Researcher: The target is a bacterial diadenosine hexaphosphate hydrolase: MGGVERVLAASAVITDDAGRVLLVLRGEEPEKGCWSVPGGSAEPGETPAQTARREAWEETGLHVEIGQELWTVDVPTGDGRVFEIHDFAATVTAGNLTPGDDADDARWFTPDELTQVPLTTSLLDYLALAGIVPAR

The starting binder is a nanobody: EVQLVESGGGLVQPGGSLTLSCAASGSISGKYDVAWYRQAPGKKRELVAEISRSGGTKYMDSVKGRFTISRDNAKNSVYLQMNSLRAEDTAVYYCAAIRIRGFGVPSVHWGQGTLVTVSS

In silico complex, binder last:
């Protein structure tokens, strides 16, 4: 193990025309019971945008168009590496909302509802910086 | 909940071979990267090999060409084939299943470890 090795990951911040955000419920620790955006680690050869699109489909059953990158955040992997997570704006193009096997739930939230449910650490702040929810 | 159990460790002479197995009680197919780590006495735990959800592999330099990681999704298991073993490979070997789900702290599940001793 040398210096900090980076592992690419990506998420889709899926919104609709009403300004709602689609989140998935974490079914296992850490942060079990918190809502987050769909996402995960890149497969070999995938770009972050391709990763975000694939993970959105796997976790929600929805096909999305990936838009602009909203932010990048570093998260420790827990094994001495760092996930470099690229988060993209996304909109639904097809499919029916069907939570993935490991998701306890997937739901649309209005911006007001997002301040009233448990989100994974720092997610609300990033949504606010991206203009998806009002700044606080 | 994913639980991991390693097996296949033991005493082997230098130049010998062992196959380690990591059996998962919950499904890891298509969702988890799986890694083998090892920890020798008095040393930090180190990444030995990793296999991604799609089958892509990665190895630490000192084991390349000697160790092979593989997964059998039908058996919900991951294997580490260790050939040309050396005394410095002596360690407790752990498997770990690793998953990130969007924006949040990753999930990591560790097995209990299996001891490999390489001694003449």

Where does it sit?

Modeller: None of these binders has been made or assayed; structures and binding effects alike are predictions. Numbering is sequential along each chain, with no antibody scheme.

In CDR3, Ile100 rests against target Gly40, Ser41, Phe83 and Ile85, while Phe103 lies among target Trp71, Val73, Leu123 and Tyr126. CDR2 faces the target's acidic Glu43 and Glu55, and framework Tyr37 meets target Asp79.

Researcher: Binder Arg53, in CDR2, forms salt bridges with target Glu43 and Glu55 and hydrogen-bonds to the Ser41 backbone. True or false: Arg53Lys weakens binding.

Modeller: False; predicted binding improves, and this becomes the baseline. Lysine pairs with target Glu55 and Glu58, though it remains near the positive Arg54. Binder Tyr37 and Ile98 also gain contacts with target Asp79. The smaller cation may let the interface settle more closely.

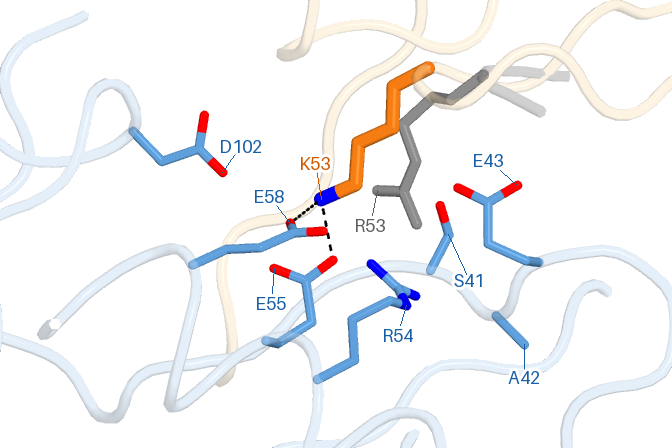
Arg53Lys near target Glu43, Arg54, Glu55 and Glu58, with the old side chain gray, the new one orange and target residues blue. The close-ups each come from a single predicted structure, whose polar contacts are dashed; the discussion ignores those that don't recur across predictions.

Researcher: Binder Ser52 hydrogen-bonds to target Glu43, and binder Val108 touches target Gly78. Is Ser52Arg/Val108Gln tighter or looser than the baseline?

Modeller: Looser, by prediction. Arginine lies against target Pro44 without that hydrogen bond, while glutamine still touches Gly78. The lost bond may matter, but neither mutation is isolated.

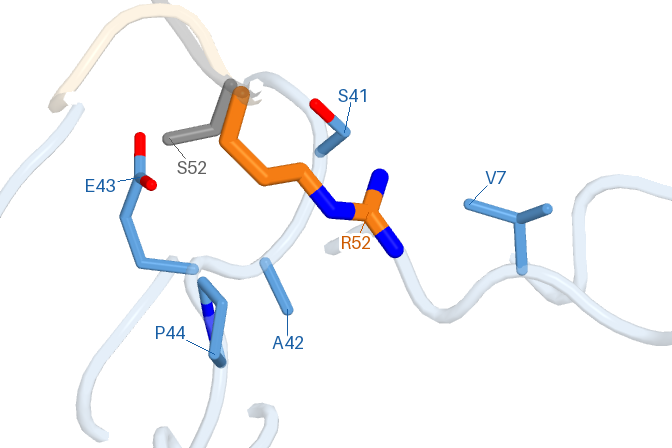
Ser52Arg beside target Glu43 and Pro44.

Researcher: In CDR3, Gly102 forms a backbone hydrogen bond with target Gly39, and Pro106 rests on target Val75, Thr77 and Phe83. If the baseline acquires Gly102His/Pro106Leu, which way does binding move?

Modeller: Sharply downward, the prediction says. No reliable pose emerges, so I can only infer that added bulk or an altered loop shape spoils the fit.

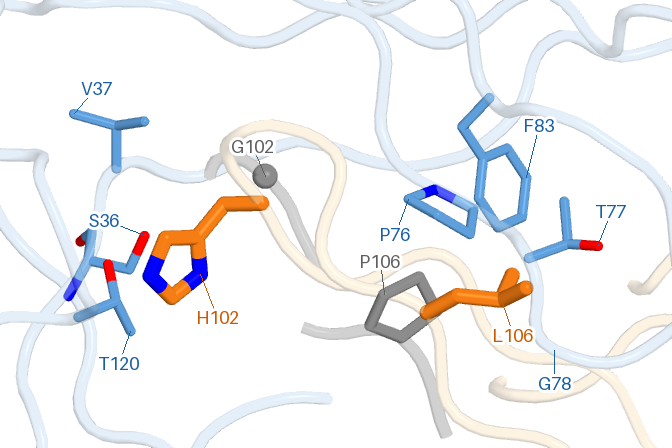
Gly102His/Pro106Leu laid onto the baseline's pose, near target Ser36, Val37, Thr77 and Phe83.

Researcher: Arg101Gly/Pro106Gly replaces that proline and binder Arg101, which sits near the similarly charged target Arg26. True or false: this variant binds less well.

Modeller: True, far less well in the modelling, and its placement is uncertain. Two new glycines could make CDR3 too flexible while removing the proline's packing surface.

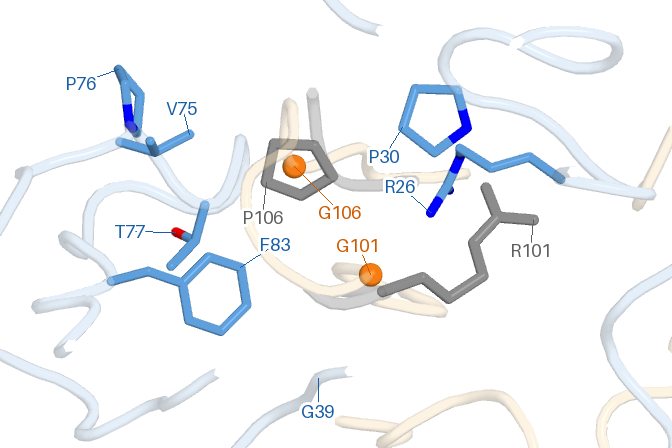
Arg101Gly/Pro106Gly with target Arg26, Val75, Thr77 and Phe83.

Researcher: Binder Lys58, in CDR2, forms a salt bridge with target Glu5. With the same Arg101 mutation, is Lys58Asn/Arg101Gly tighter or looser?

Modeller: Much looser, as computed. Asparagine finds no lasting partner, and glycine only grazes the target. Binder Gly102 switches its backbone bond from target Gly39 to Val37, suggesting a displaced loop, though either mutation could contribute.

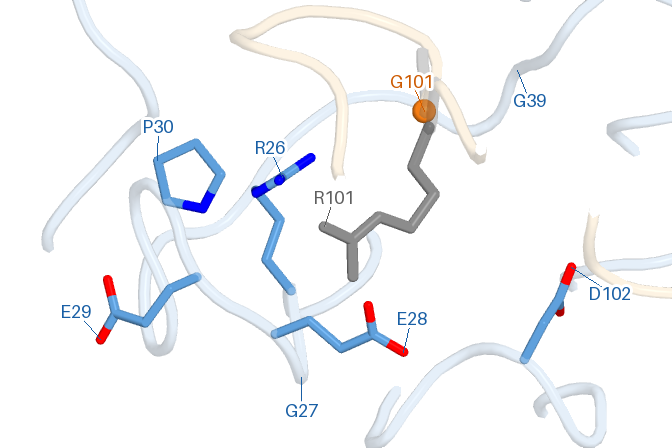
Arg101Gly near target Arg26, Gly39 and Asp102.

Researcher: Binder Arg99, in CDR3, forms salt bridges with target Glu28 and Asp102. Where would Arg99His take binding?

Modeller: Downward, according to the prediction. Histidine hydrogen-bonds to Glu28 and touches Asp102, but both salt bridges go, and binder Ile98 and Ile100 lose packing. A shorter, mostly neutral side chain probably serves these acids less well.

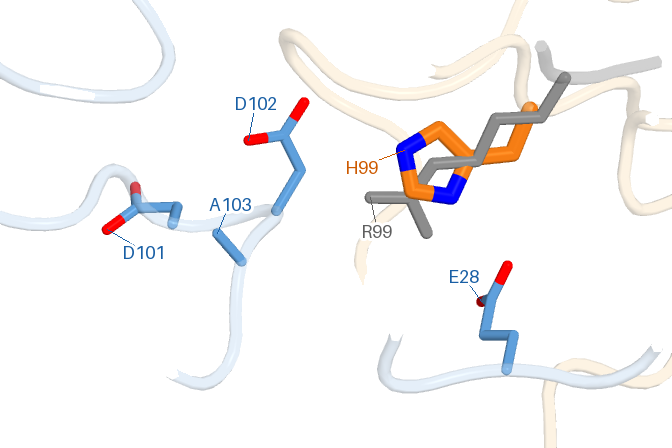
Arg99His with target Glu28 and Asp102.

Researcher: Binder Lys31, in CDR1, brushes target Asp101 and Asp102. True or false: replacing it along with that arginine, in Lys31Gly/Arg99Thr, weakens binding.

Modeller: True, and the predicted loss is large. Glycine makes no stable contact, and threonine only skims target Phe83. Binder Arg101 gains a salt bridge with target Glu59, apparently too little to replace those of Arg99, although the two mutations' effects cannot be separated.

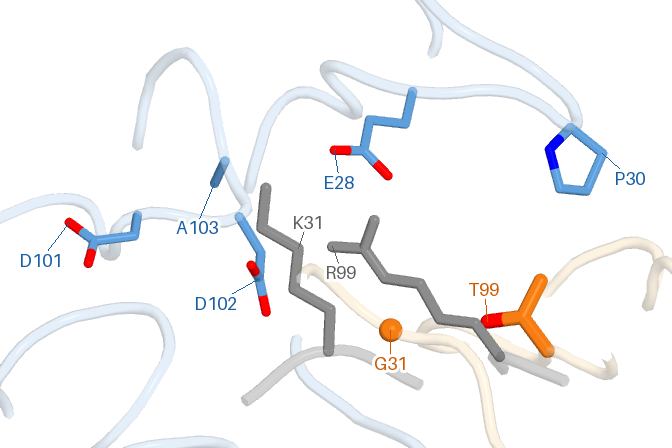
Lys31Gly/Arg99Thr near target Glu28, Asp101 and Asp102.

Researcher: Binder Glu50, in CDR2, pairs with target Arg81. Is Glu50Ala/Arg99Lys tighter or looser?

Modeller: Far looser in the prediction, with no dependable pose. Alanine cannot form the salt bridge, and lysine may not span target Glu28 and Asp102 as arginine does. Either could be responsible.

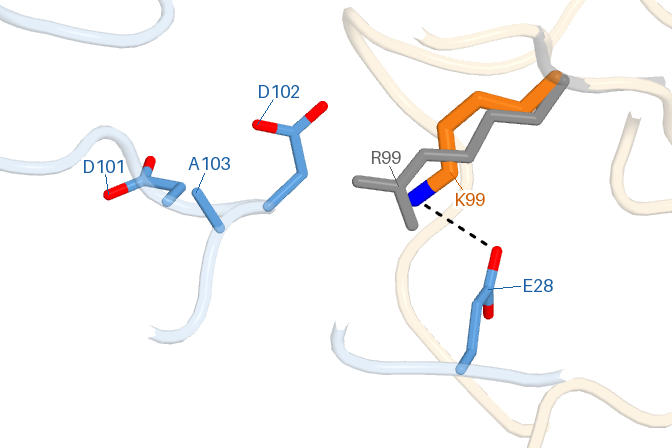
Arg99Lys with target Glu28 and Asp102.

Researcher: Binder Thr57, in CDR2, has no persistent target contact. Which way would Thr57Ile move binding?

Modeller: Downward, as modelled. Isoleucine finds no partner either, while binder Ile98 loses contact with target Asp79, and binder Val105 loses packing against target Glu31. The local contacts don't explain why.

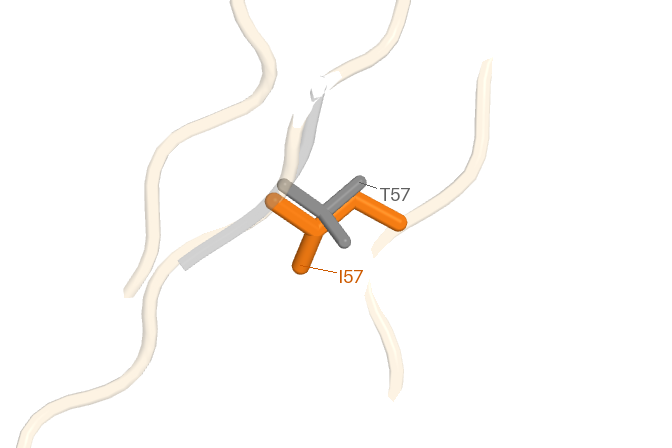
Thr57Ile, with no target residue close enough to draw.

Researcher: Binder Asp33, in CDR1, hydrogen-bonds to target Ser41, and binder Arg101 still lies near target Arg26. True or false: Asp33Ile/Arg101Lys binds less well than the baseline.

Modeller: False; it is predicted to bind far better, and both mutations join Arg53Lys in the baseline. Lys101 hydrogen-bonds through its backbone to target Arg26, and lies against target Asp102, bonding to that residue's backbone. Ile33 lightly touches target Val7, Ser41 and Arg81. Lysine may fit more easily, and removing an aspartate may suit this acidic site, but neither earns the credit alone.

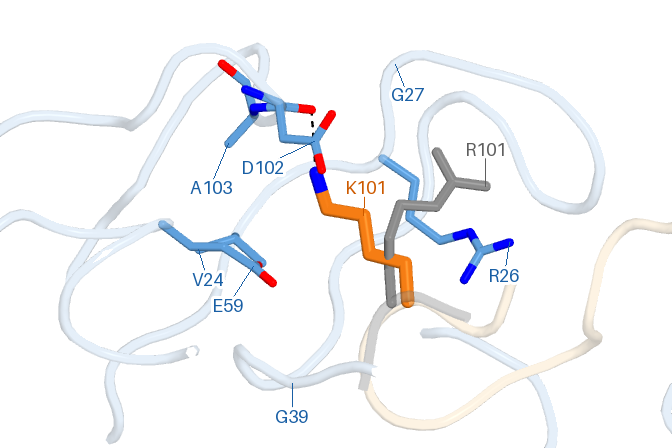
Arg101Lys among target Arg26, Glu59 and Asp102.

Researcher: Binder Gly102 still bonds to the backbone of target Gly39. Is Gly102Arg tighter or looser than this new baseline?

Modeller: Much looser, by prediction. Arginine reaches target Ser11, Val37 and Ile85 and forms a salt bridge with Asp87. But the Gly39 bond disappears, as do the hydrogen bonds of binder Lys101. Accommodating the side chain seems to push the loop's backbone out of place.

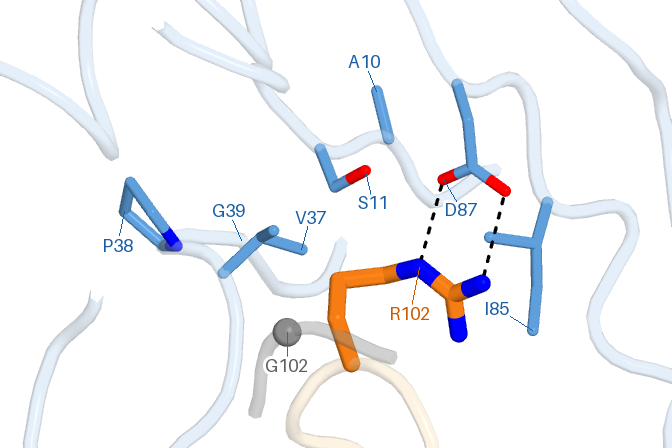
Gly102Arg among target Ser11, Val37, Gly39, Ile85 and Asp87.

Researcher: Gly102Tyr/Val108Tyr replaces that glycine and the binder valine resting on target Gly78. Where would binding go?

Modeller: Steeply down, as computed. There is no trustworthy pose to read contacts from. Crowding at binder position 102 is plausible, but the other tyrosine may also contribute.

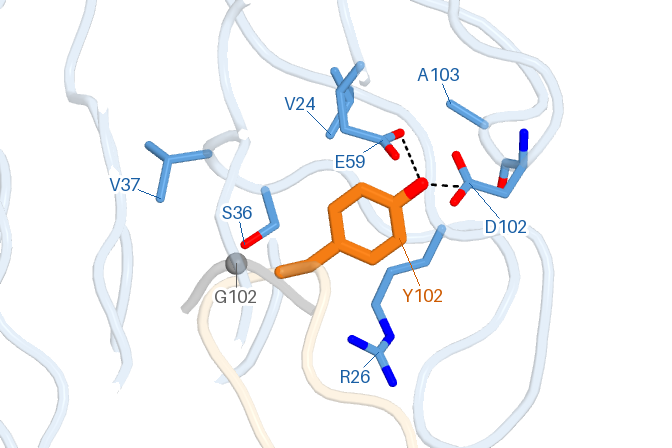
Gly102Tyr near target Arg26, Ser36, Val37 and Glu59.

Researcher: Lys58Asp reverses the binder charge that pairs with target Glu5. True or false: binding suffers.

Modeller: False; predicted binding is about the same, and the baseline keeps lysine. Aspartate loses the salt bridge and touches target Met1 instead. That bridge, near the end of the target's chain, probably adds little.

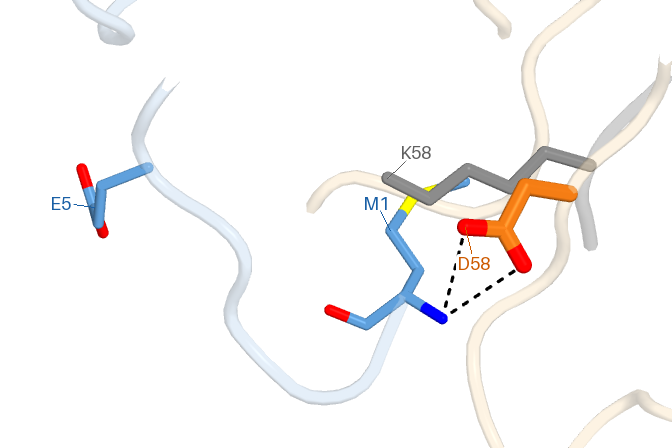
Lys58Asp with target Met1 and Glu5.

Researcher: Binder Ala96, at the base of CDR3, just reaches target Asp79. Is Ala96Lys tighter or looser?

Modeller: Far looser in the modelling. Lysine forms a salt bridge with Asp79 but approaches the target's positive Arg81. Binder Tyr37 loses its bond to the Asp79 backbone, and binder Ile98 loses packing against target Thr77 and Asp79. Crowding and repulsion probably outweigh the new pairing.

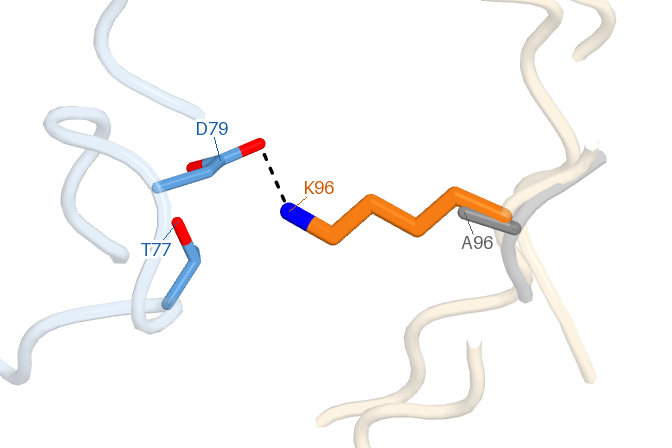
Ala96Lys beside target Thr77 and Asp79.

Researcher: In this baseline, binder Lys31 pairs with target Glu28 and leans on target Asp102. Which way would Lys31Asn move binding?

Modeller: Probably nowhere; the prediction stays about level, so the baseline stands. Asparagine hydrogen-bonds to Asp102, which loses its salt bridge with binder Arg99, while binder Lys53 gains one with target Glu58. Gains and losses appear to balance.

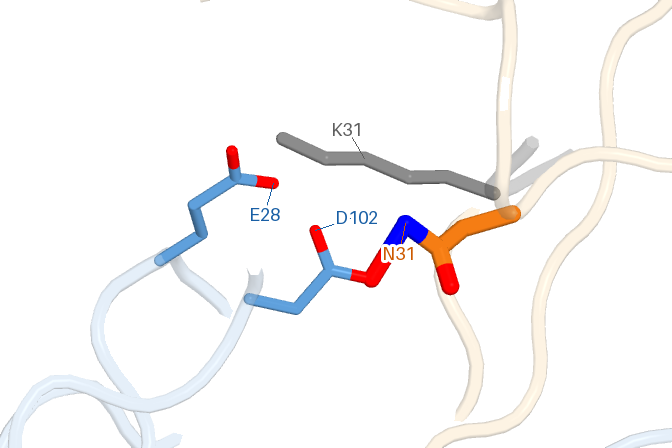
Lys31Asn with target Glu28 and Asp102.

Researcher: Gly102Ile puts a branched hydrophobic residue where the binder's backbone bonds to target Gly39. True or false: it binds less well.

Modeller: True, by a wide predicted margin. Isoleucine contacts target Ser11, Val37 and Gly39, but its backbone bonds to Ser36 instead, and binder Lys101 loses its hydrogen bond to target Asp102. Arginine causes a similar shift, so bulk is a likelier cause than charge.

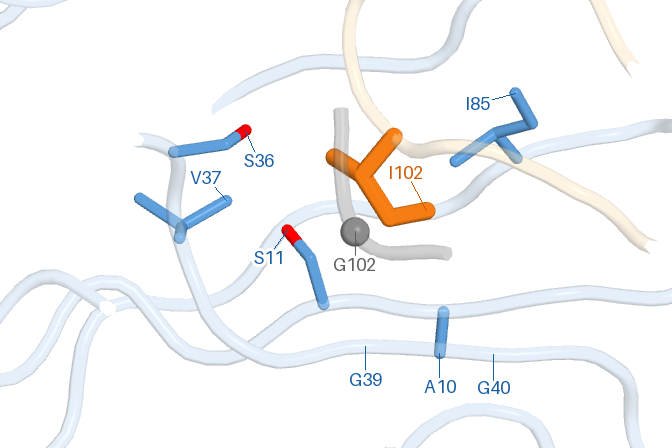
Gly102Ile among target Ser11, Ser36, Val37 and Gly39.

Researcher: Which variant is best overall?

Modeller: Asp33Ile/Arg53Lys/Arg101Lys, which has a confidently modelled interface and is predicted to bind far better than the start. Its sequence is: EVQLVESGGGLVQPGGSLTLSCAASGSISGKYIVAWYRQAPGKKRELVAEISKSGGTKYMDSVKGRFTISRDNAKNSVYLQMNSLRAEDTAVYYCAAIRIKGFGVPSVHWGQGTLVTVSS

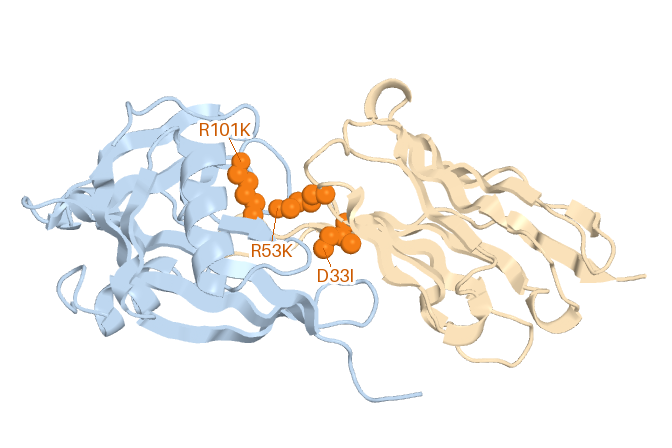
The whole final complex, with the target pale blue, the binder pale orange and the side chains of Ile33, Lys53 and Lys101 as orange spheres.

Researcher: What does this target want from a binder?

Modeller: The predictions favor a closely seated CDR3 with hydrophobic side chains. Binder Ile98, Ile100 and Pro106 gather around target Phe83, and binder Phe103 sits against target Trp71 and Tyr126, though their individual importance is inferred from contacts. Backbone hydrogen bonds from binder Lys101, Gly102, Phe103 and Val105 appear to hold the loop in place. Glycine is favored at 102, where every variant with a side chain is predicted to be far weaker.

Around that core, they favor particular cations on the binder: arginine at 99 for target Glu28 and Asp102, lysine at 53 for target Glu55, and lysine at 101 together with isoleucine at 33. Small polar binder residues, Ser52 and Ser54, meet target Glu43, binder Glu50 pairs with target Arg81, and framework Tyr37 and Trp110 rest on target Asp79.

The binder tolerates asparagine at 31 and aspartate at 58. The predictions argue against lysine at 96, isoleucine at 57 and, from paired mutations only, glycine at 101 or replacing Pro106. They also disfavor a new salt bridge that comes at the cost of the loop's backbone bonds or the packing beside it.